# Designing a helical minibinder for a Flavobacterium PAS domain protein

The target is a PAS domain-containing protein from Flavobacterium, and the sequence here may be just one domain of it. Its binding site spans helices, strands and loops, with aromatic, aliphatic and charged side chains.

Target sequence: MDEFSGYFSDSDDSMESDDHTSLIKEEYFSKLIEFIPAAIYTCDSKGIITYYNRAATTFWSTKPEIGKDFYYKGLKTYTTDGILLPMNETPMAKVLKHARVFTDDLIIENTQGMRFCITSRPKPIFNTLGKLIGALNLCIDVSKYYKKDSN

The binder has 83 residues and meets the site with two helices.

Starting design: EEEEEEEIEEEIEEAEEELETLRETKAQVDEQFEEFAKNNDDPELVAETKQNVSFIKGLLEEIMDKLTEIIEKLEEELEEREQ

Structure prediction before any mutation:
């Protein structure tokens, strides 16, 4: 059972706690997620970006506009065999459609034609009533370390 | 062939360096939580923070697991080429 459902709730991040407590909790985790060496981004149930860390910007080549752009803006996706993946067959699309975890390795291509082999591990986000409100995607760029599993 | 082996060795070294960095980060997360918990006696806040720590450590572990898998595949490829 994933304890993930409440982590990225719709609720405001405004604080009611002591300044000392707030600084440790909010500032530390914000910085940690921002600098994790794997792309992390979230979207709402319609696929519109709500947050992304520094590593995620490398994959898009241009920064998506939070609250406006879809997570797939300017990207093409392919299976590791090089077959074009329709947008509705990507792991993230499946999570948003089925409200459960889907994981796969795939190739993404940005608008400049650069390709990255990634492991995509999107996870659904639920509110306290159990309703799907979005998803978090953890994308690990394995291009540098992974000369294709062929041969 | 020898150039390919050198590239594979470099890729292994880079992945191992990243893996070590992630181990250090995970340890730092534990240290930061322990310090936070010592200085806070609000049980609801400590429990919420522990849940966030567990989530972040899980993300780090997923990355580390994938890097370990990659290193193993590269080491197998290197052994095959050295035969």
């Amino acid at each position: 059972m994933d304890e993930f459902s409440g982590y990225f709730s719709d609720s405001d991040d405004s604080m009611e706690s002591d300044d000392h407590t707030s600084l440790i909790k909010e500032e530390y985790f914000s910085k940690l997620i921002e600098f994790i060496p794997a792309a992390i981004y979230t979207c709402d149930s319609k696929g519109i970006i709500t947050y992304y860390n520094r590593a995620a910007t490398t994959f898009w080549s241009t920064k998506p506009e939070i609250g406006k752009d879809f997570y797939y803006k300017g990207l093409k996706t392919y299976t590791t065999d090089g077959i074009l993946l329709p947008m509705n067959e990507t792991p993230m699309a499946k999570v948003l459609k089925h409200a459960r975890v889907f994981t796969d390795d795939l190739i993404i291509e940005n608008t400049q034609g650069m390709r990255f082999c990634i492991t995509s591990r999107p996870k659904p986000i639920f509110n306290t009533l159990g309703k799907l409100i979005g998803a978090l995607n953890l994308c690990i760029d394995v291009s540098k370390y992974y000369k294709k599993d062929s041969n | 062939e020898e150039e390919e082996e050198e590239e594979i060795e470099e890729e292994i070294e880079e992945a191992e360096e990243e893996l070590e960095t992630l181990r250090e980060t995970k340890a730092q997360v534990d240290e930061q939580f322990e310090e936070f918990a010592k200085n806070n006696d609000d049980p609801e806040l400590v429990a919420e923070t522990k849940q966030n720590v567990s989530f972040i450590k899980g993300l780090l572990e997923e990355i580390m697991d994938k890097l370990t898998e990659i290193i193993e595949k590269l080491e197998e490829e290197l052994e095959e080429r050295e035969q």

All structures and outcomes here are computed, from models judged at the interface, and none is measured. Each round applies one or more substitutions to the incumbent, the best design so far.

## The target's N-terminal helices and the neighboring strands

Would N52->G be a predicted gain or a loss for binding? A gain, and the variant becomes the incumbent. On helix 2, N52 rests against target Y7 and F29, whereas glycine only grazes F29. Elsewhere, binder T25 and Q32 reach target F35, while V53 and I56 leave target F29. Removing the side chain may let the helices settle differently.

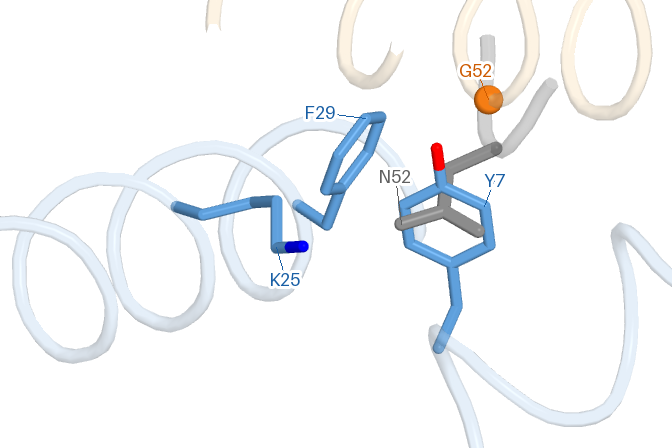
N52->G is shown near target Y7, K25 and F29, with the old side chain gray, the new residue orange and the target blue. Only one of the repeated predictions is pictured each time, with dashes for its possible hydrogen bonds; the text goes by what most predictions agree on, which may be fewer bonds.

Is predicted binding better after F36->V, or not? It's worse. On helix 1, F36 lies against target I24 and Y28, but valine finds no steady partner, and other helix 1 contacts with target L32 and F35 disappear. Valine is probably too short to brace this end of the helix.

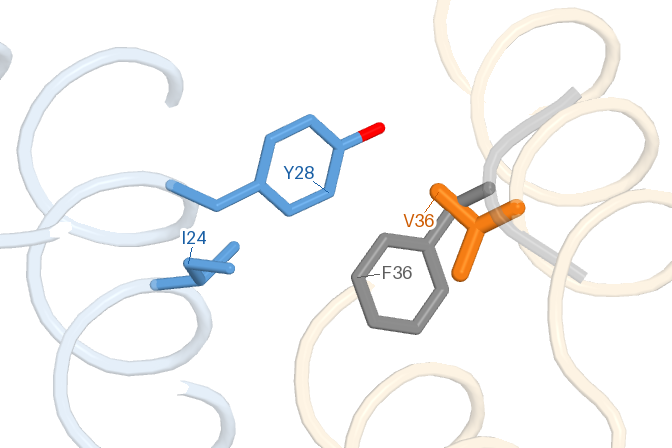
F36->V is shown beside target I24 and Y28.

Does the variant with E7->W, V29->I, F36->W and E62->W retain less predicted affinity than the incumbent? Yes, far less. Binder W7 only brushes target K144 and K147, I29 keeps the contact with target L32, and W36 keeps target I24 but loses Y28. Binder W62 still lies against target R121, K123 and L138, but cannot form glutamate's salt bridges to the two basic residues. That is a plausible cost, though this round does not isolate it.

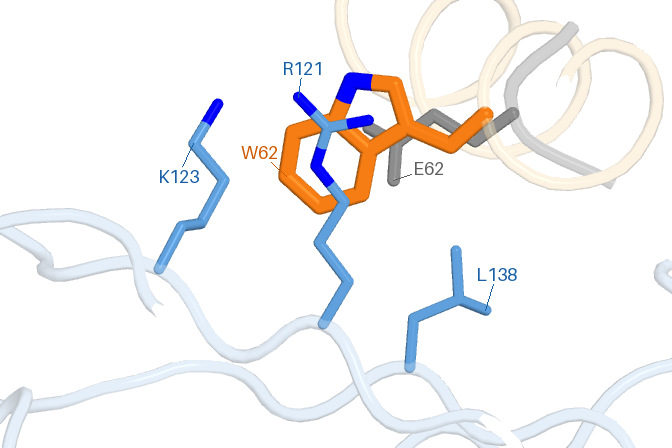
E62->W is shown with target R121, K123 and L138.

Is the E48->F variant expected to hold onto the target as well as before? No, it holds on less well. Binder E48 gives up a salt bridge with target K25, and the new ring lies against target Y7 and K25. Meanwhile, binder V29, F36 and V53 lose target L32, I24 and Y28, respectively. These losses may outweigh the new packing.

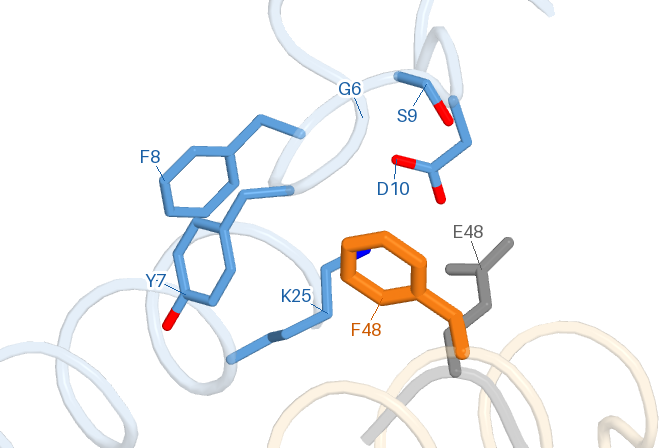
E48->F is shown with target K25 and the stretch from G6 to D10.

## The hydrophobic middle of the site and its margins

True or false: with E14->T, Q32->F and K66->V, the binder is predicted to bind less tightly than the incumbent. False; modelled binding is tighter, and all three carry forward. Binder F32 covers target L32 as well as F35, a surface that suits an aromatic ring. Binder T14 loses the salt bridge to target K144, while V66 keeps target I140 but gives up lysine's salt bridge to D105 and hydrogen bond to T119. Nonpolar packing may repay those losses, but no single substitution can take the credit.

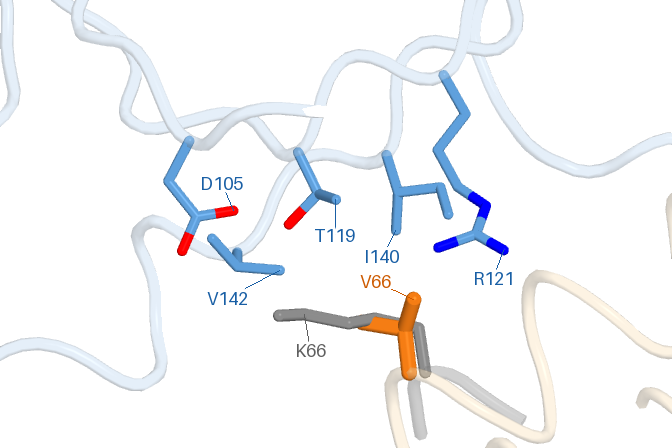
K66->V is shown among target D105, T119, I140 and V142.

Does L59->Q leave predicted binding better or worse than the incumbent's? Far worse. Binder L59 sits against target I36, whereas glutamine meets target K123 and L138. The whole binder shifts, with L22 leaving target P37, and T25 and V29 leaving target F35. The contact between position 59 and target I36 may help keep the binder seated.

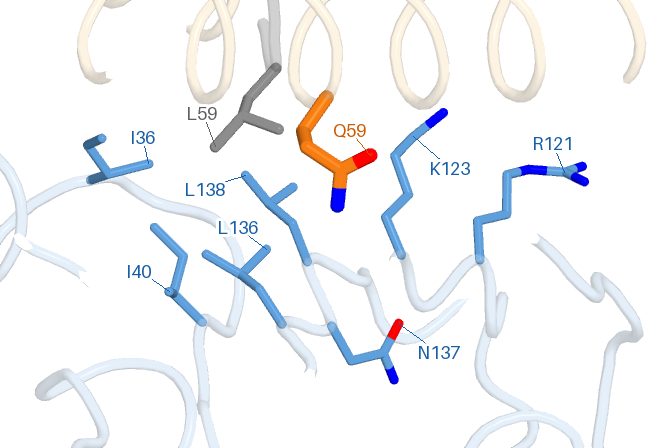
L59->Q is shown with target I36, K123 and L138.

Would L22->Y, V29->E, I56->V and L60->F together be a gain or a loss in the model? A loss. Binder Y22 and F60 keep their partners, target P37 and I36. Binder E29 exchanges target F35 for a hydrogen bond to Y28, and V56 exchanges target I33 and I36 for F29. The binder moves, and its E11, A15 and E18 all lose target Y145. That loosening may explain the result, though its cause cannot be assigned to one substitution.

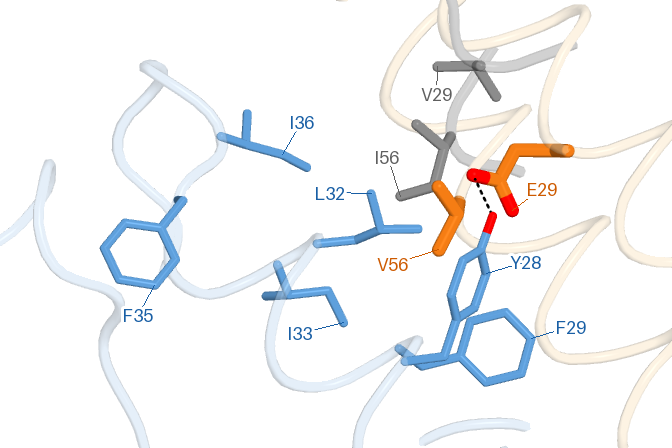
I56->V and V29->E are shown with target Y28, F29, L32, F35 and I36.

Is modelled binding better after E48->S, or not? Not better; it is about unchanged, so the incumbent stays. In this design E48 only skims target Y7 and K25, and serine does the same, so there seems to be little to lose.

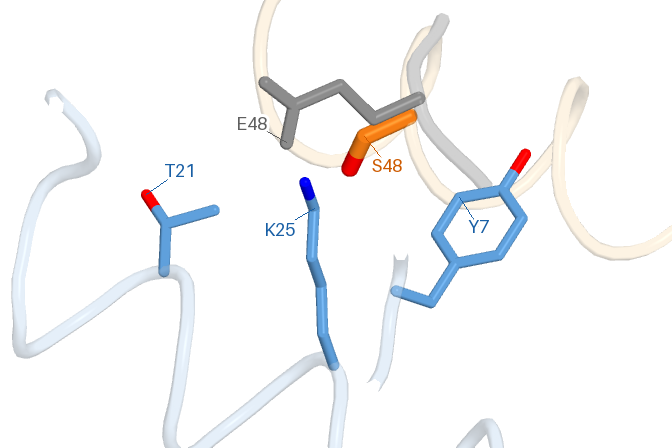
E48->S is shown near target Y7, T21 and K25.

Does the variant with T14->L, F32->Y and I56->Y retain less computed affinity than the incumbent? Yes, it retains less. Position 14 remains marginal, binder Y32 moves from target L32 and F35 to Y28, and Y56 loses target I33. The binder shifts, giving up further contacts with target F35 and P37. The tyrosines may bring more bulk or polarity than this nonpolar patch accommodates.

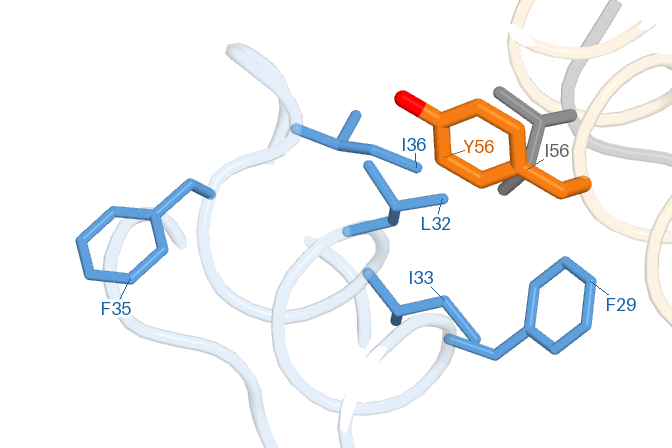
I56->Y is shown with target L32, I33, F35 and I36.

## Along the binder's second helix

Is the R81->E variant predicted to hold on as well as before? Yes, about as well, and the incumbent stays. Near the end of helix 2, neither side chain makes steady contact with the target, which probably explains why reversing the charge matters so little.

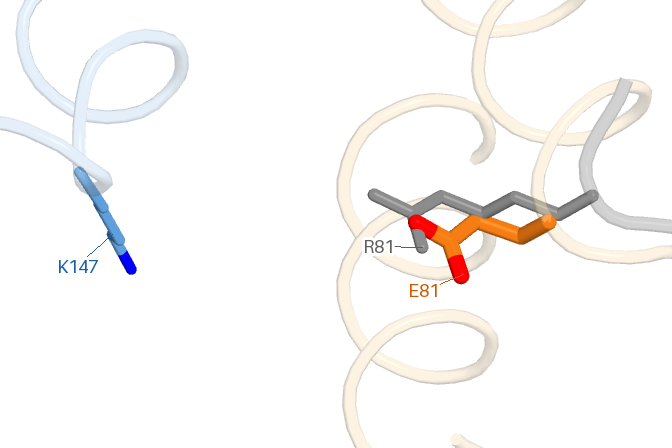
R81->E is shown with target K147.

True or false: on the present incumbent, E48->F weakens predicted binding. False; it is predicted to bind more tightly, and F48 carries forward. The ring lies against target Y7 and K25, which glutamate hardly reaches. Binder L45 also meets target K25, and E44 forms a salt bridge with it.

The same substitution does worse in round 4, before T14, F32 and V66 are present. There it removes a salt bridge, whereas here E48 has none to lose. The value of a substitution can depend on what the old residue is doing in that particular design.

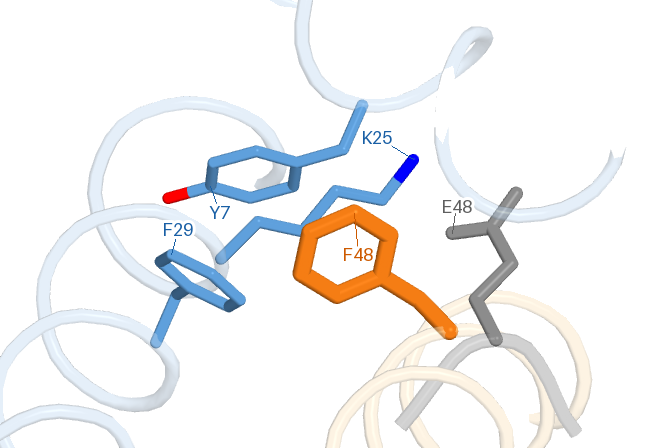
E48->F is shown with target Y7, K25 and F29.

Does I56->V leave computed binding better or worse? Neither; it looks about equal, and I56 stays. Valine reaches the same target residues, L32, I33 and I36, and binder F55 adds a contact with I33. The smaller branched side chain appears sufficient for this patch.

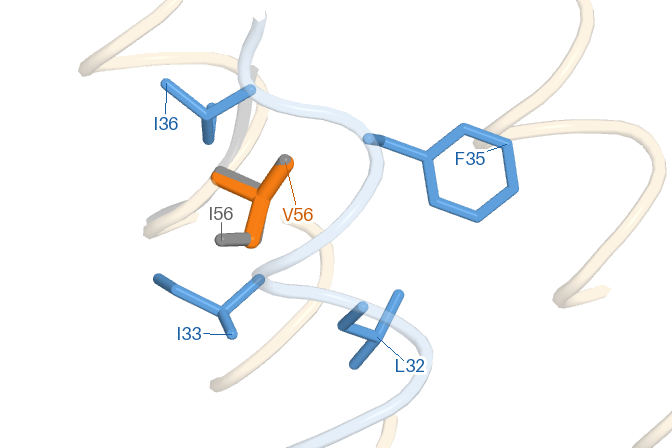
I56->V is shown beside target L32, I33 and I36.

Would Q51->R be a predicted gain or a loss? Neither one, so it is not kept. Glutamine grazes target E3, and arginine grazes target E3 and Y7. Opposite charges are now close, but no salt bridge appears.

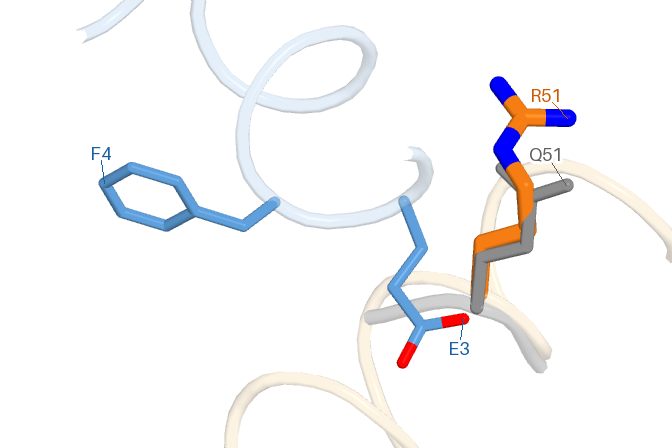
Q51->R is shown near target E3 and F4.

Is binding expected to be better after E11->V, I70->F and L74->W? Not better; it is roughly unchanged, and the incumbent stays. Binder V11 keeps target Y145, and F70 keeps target V142, Y145 and Y146. Binder W74 adds a hydrogen bond to the backbone of target Y145 and leans on K147, but binder R81 comes near that same positive lysine and Q28 loses target F35. The gains and costs may cancel.

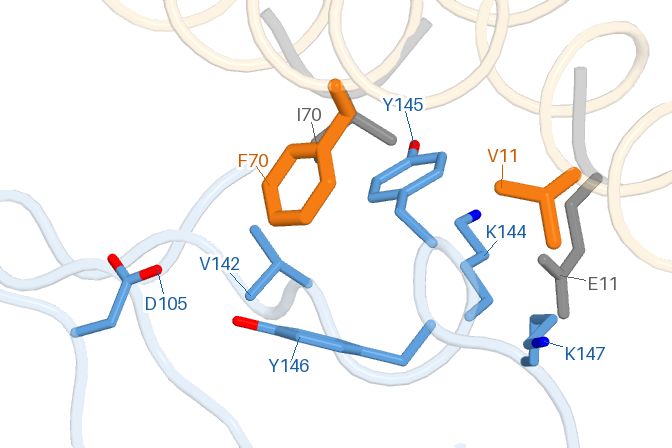
I70->F and E11->V are shown with target V142, Y145, Y146 and K147.

Does the variant with L59->I, L60->Y and V66->A retain less predicted affinity? Yes, far less. Both leucines rest on target I36, and neither replacement does. Binder I59 turns to target F4, I40 and L138, while Y60 meets target F35 and P37 and hydrogen-bonds to the F35 backbone. Binder A66 loses valine's packing against target T119 and I140. The new contacts apparently fail to make up for those lost.

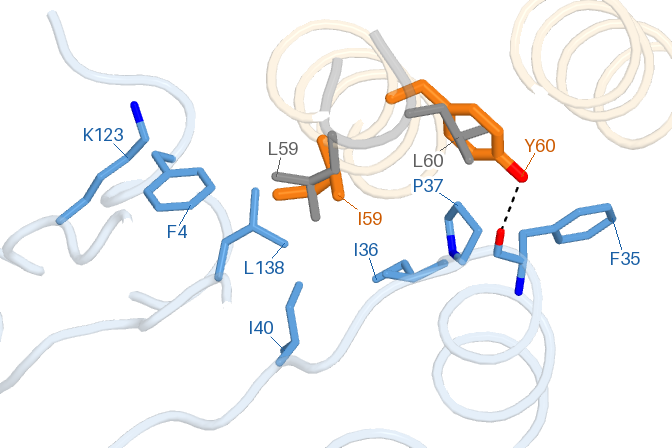
L59->I and L60->Y are shown with target F4, F35, I36, P37 and L138.

Is the E44->D variant modelled to hold on as well as before? Yes, about as well, and E44 stays. The shorter acid preserves the salt bridge to target K25 but sits near the negative target E3. Binder F48 and Q51 gain contacts at the target's N-terminus while Q28 and V53 lose theirs with target F35 and L32, apparently an even trade.

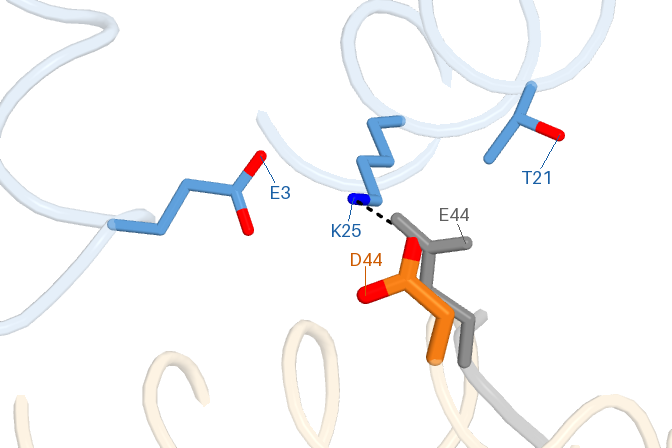
E44->D is shown with target E3, T21 and K25.

True or false: the L67->M variant is predicted to bind less tightly than the incumbent. False; modelled binding is roughly equal, and L67 stays. Both side chains lie against target Y145, which seems to accept either of these similarly sized nonpolar residues.

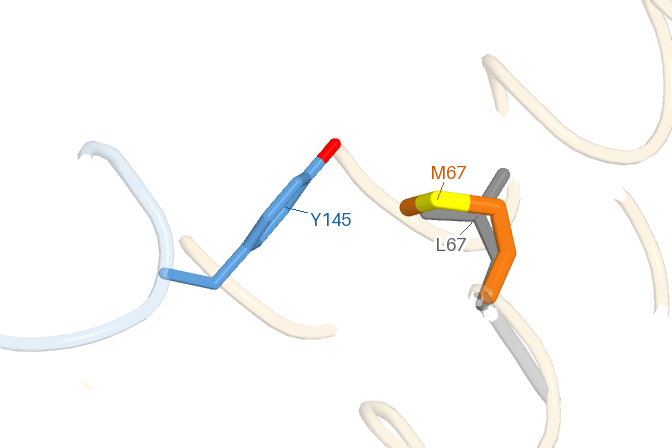
L67->M is shown beside target Y145.

## Across both binder helices

Do E11->L, T49->V, I56->V and L59->K leave predicted binding better or worse? Better, and this variant becomes the incumbent. Binder L11 keeps target Y145, V49 settles against target Y28, which threonine only grazes, and V56 keeps target L32 and I36. Binder F48 also gains target E3 and F4.

Binder K59 comes close to the positive target K123, yet it preserves the I36 contact that glutamine and isoleucine lose, perhaps through its long hydrocarbon stem. I56->V is neutral alone, so the gain probably comes from the other substitutions or from the combination.

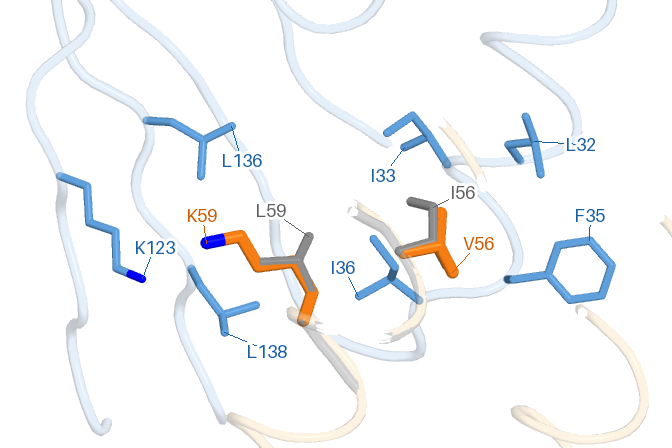
I56->V and L59->K are shown with target L32, I33, I36 and K123.

Would L11->Q, V29->N, F32->L and V56->P be a computed gain or a loss? A large loss. The model cannot place this variant on the target reliably, so there are no new contacts to explain it. The old residues cover target Y145 and the patch around target L32, F35 and I36. Proline may disrupt helix 2, and the polar or smaller replacements may weaken packing, but these effects cannot be separated.

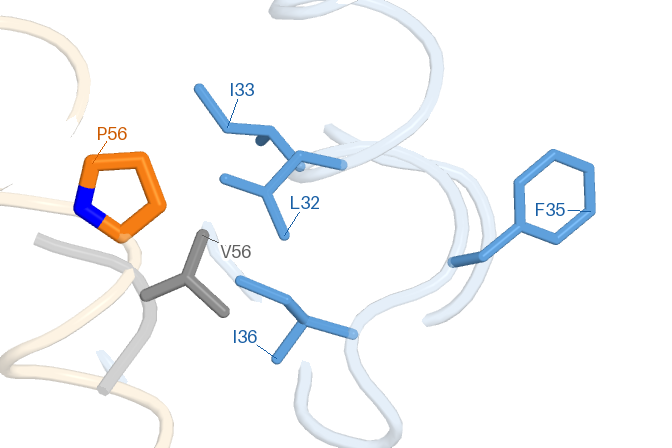
V56->P is shown with target L32, I33, F35 and I36.

## The whole interface

The best design comes from round 18 and is predicted to bind far better than the start, with a confidently modelled interface. It carries E11->L, E14->T, Q32->F, E48->F, T49->V, N52->G, I56->V, L59->K and K66->V.

Final design: EEEEEEEIEELIETAEEELETLRETKAQVDEFFEEFAKNNDDPELVAFVKQGVSFVKGKLEEIMDVLTEIIEKLEEELEEREQ

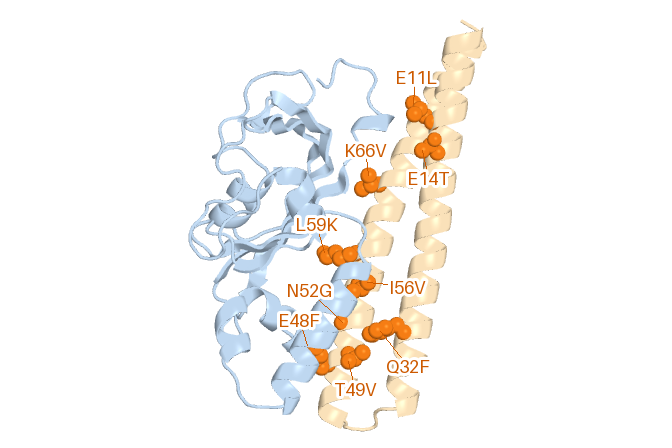
The final complex is shown with the target pale blue, the binder pale orange and the side chains that differ from the start as orange spheres.

The predictions favor a broad nonpolar face over target Y28, L32, F35, I36 and P37. On the binder, this means phenylalanine at 32 and 36, a modest aliphatic residue at 56, and a side chain at 59 that reaches target I36, supported by L22, V29, V49 and L60. Glycine at 52 and, in the later background, phenylalanine at 48 each help on their own. Binder F55, I63 and V66 extend the packing onto the strands, while L11, A15, L67 and I70 surround target Y145. Around this face, acids at binder 18, 44 and 62 pair with target K144, K25, and R121 and K123, respectively.

The models are largely indifferent to the substitutions tried at 44, 51, 67 and 81. They disfavor valine at 36 and glutamine at 59. With less certainty about the individual causes, they also disfavor combinations that remove the acid at 62, put aromatic rings at 60, or place tyrosine or proline at 56.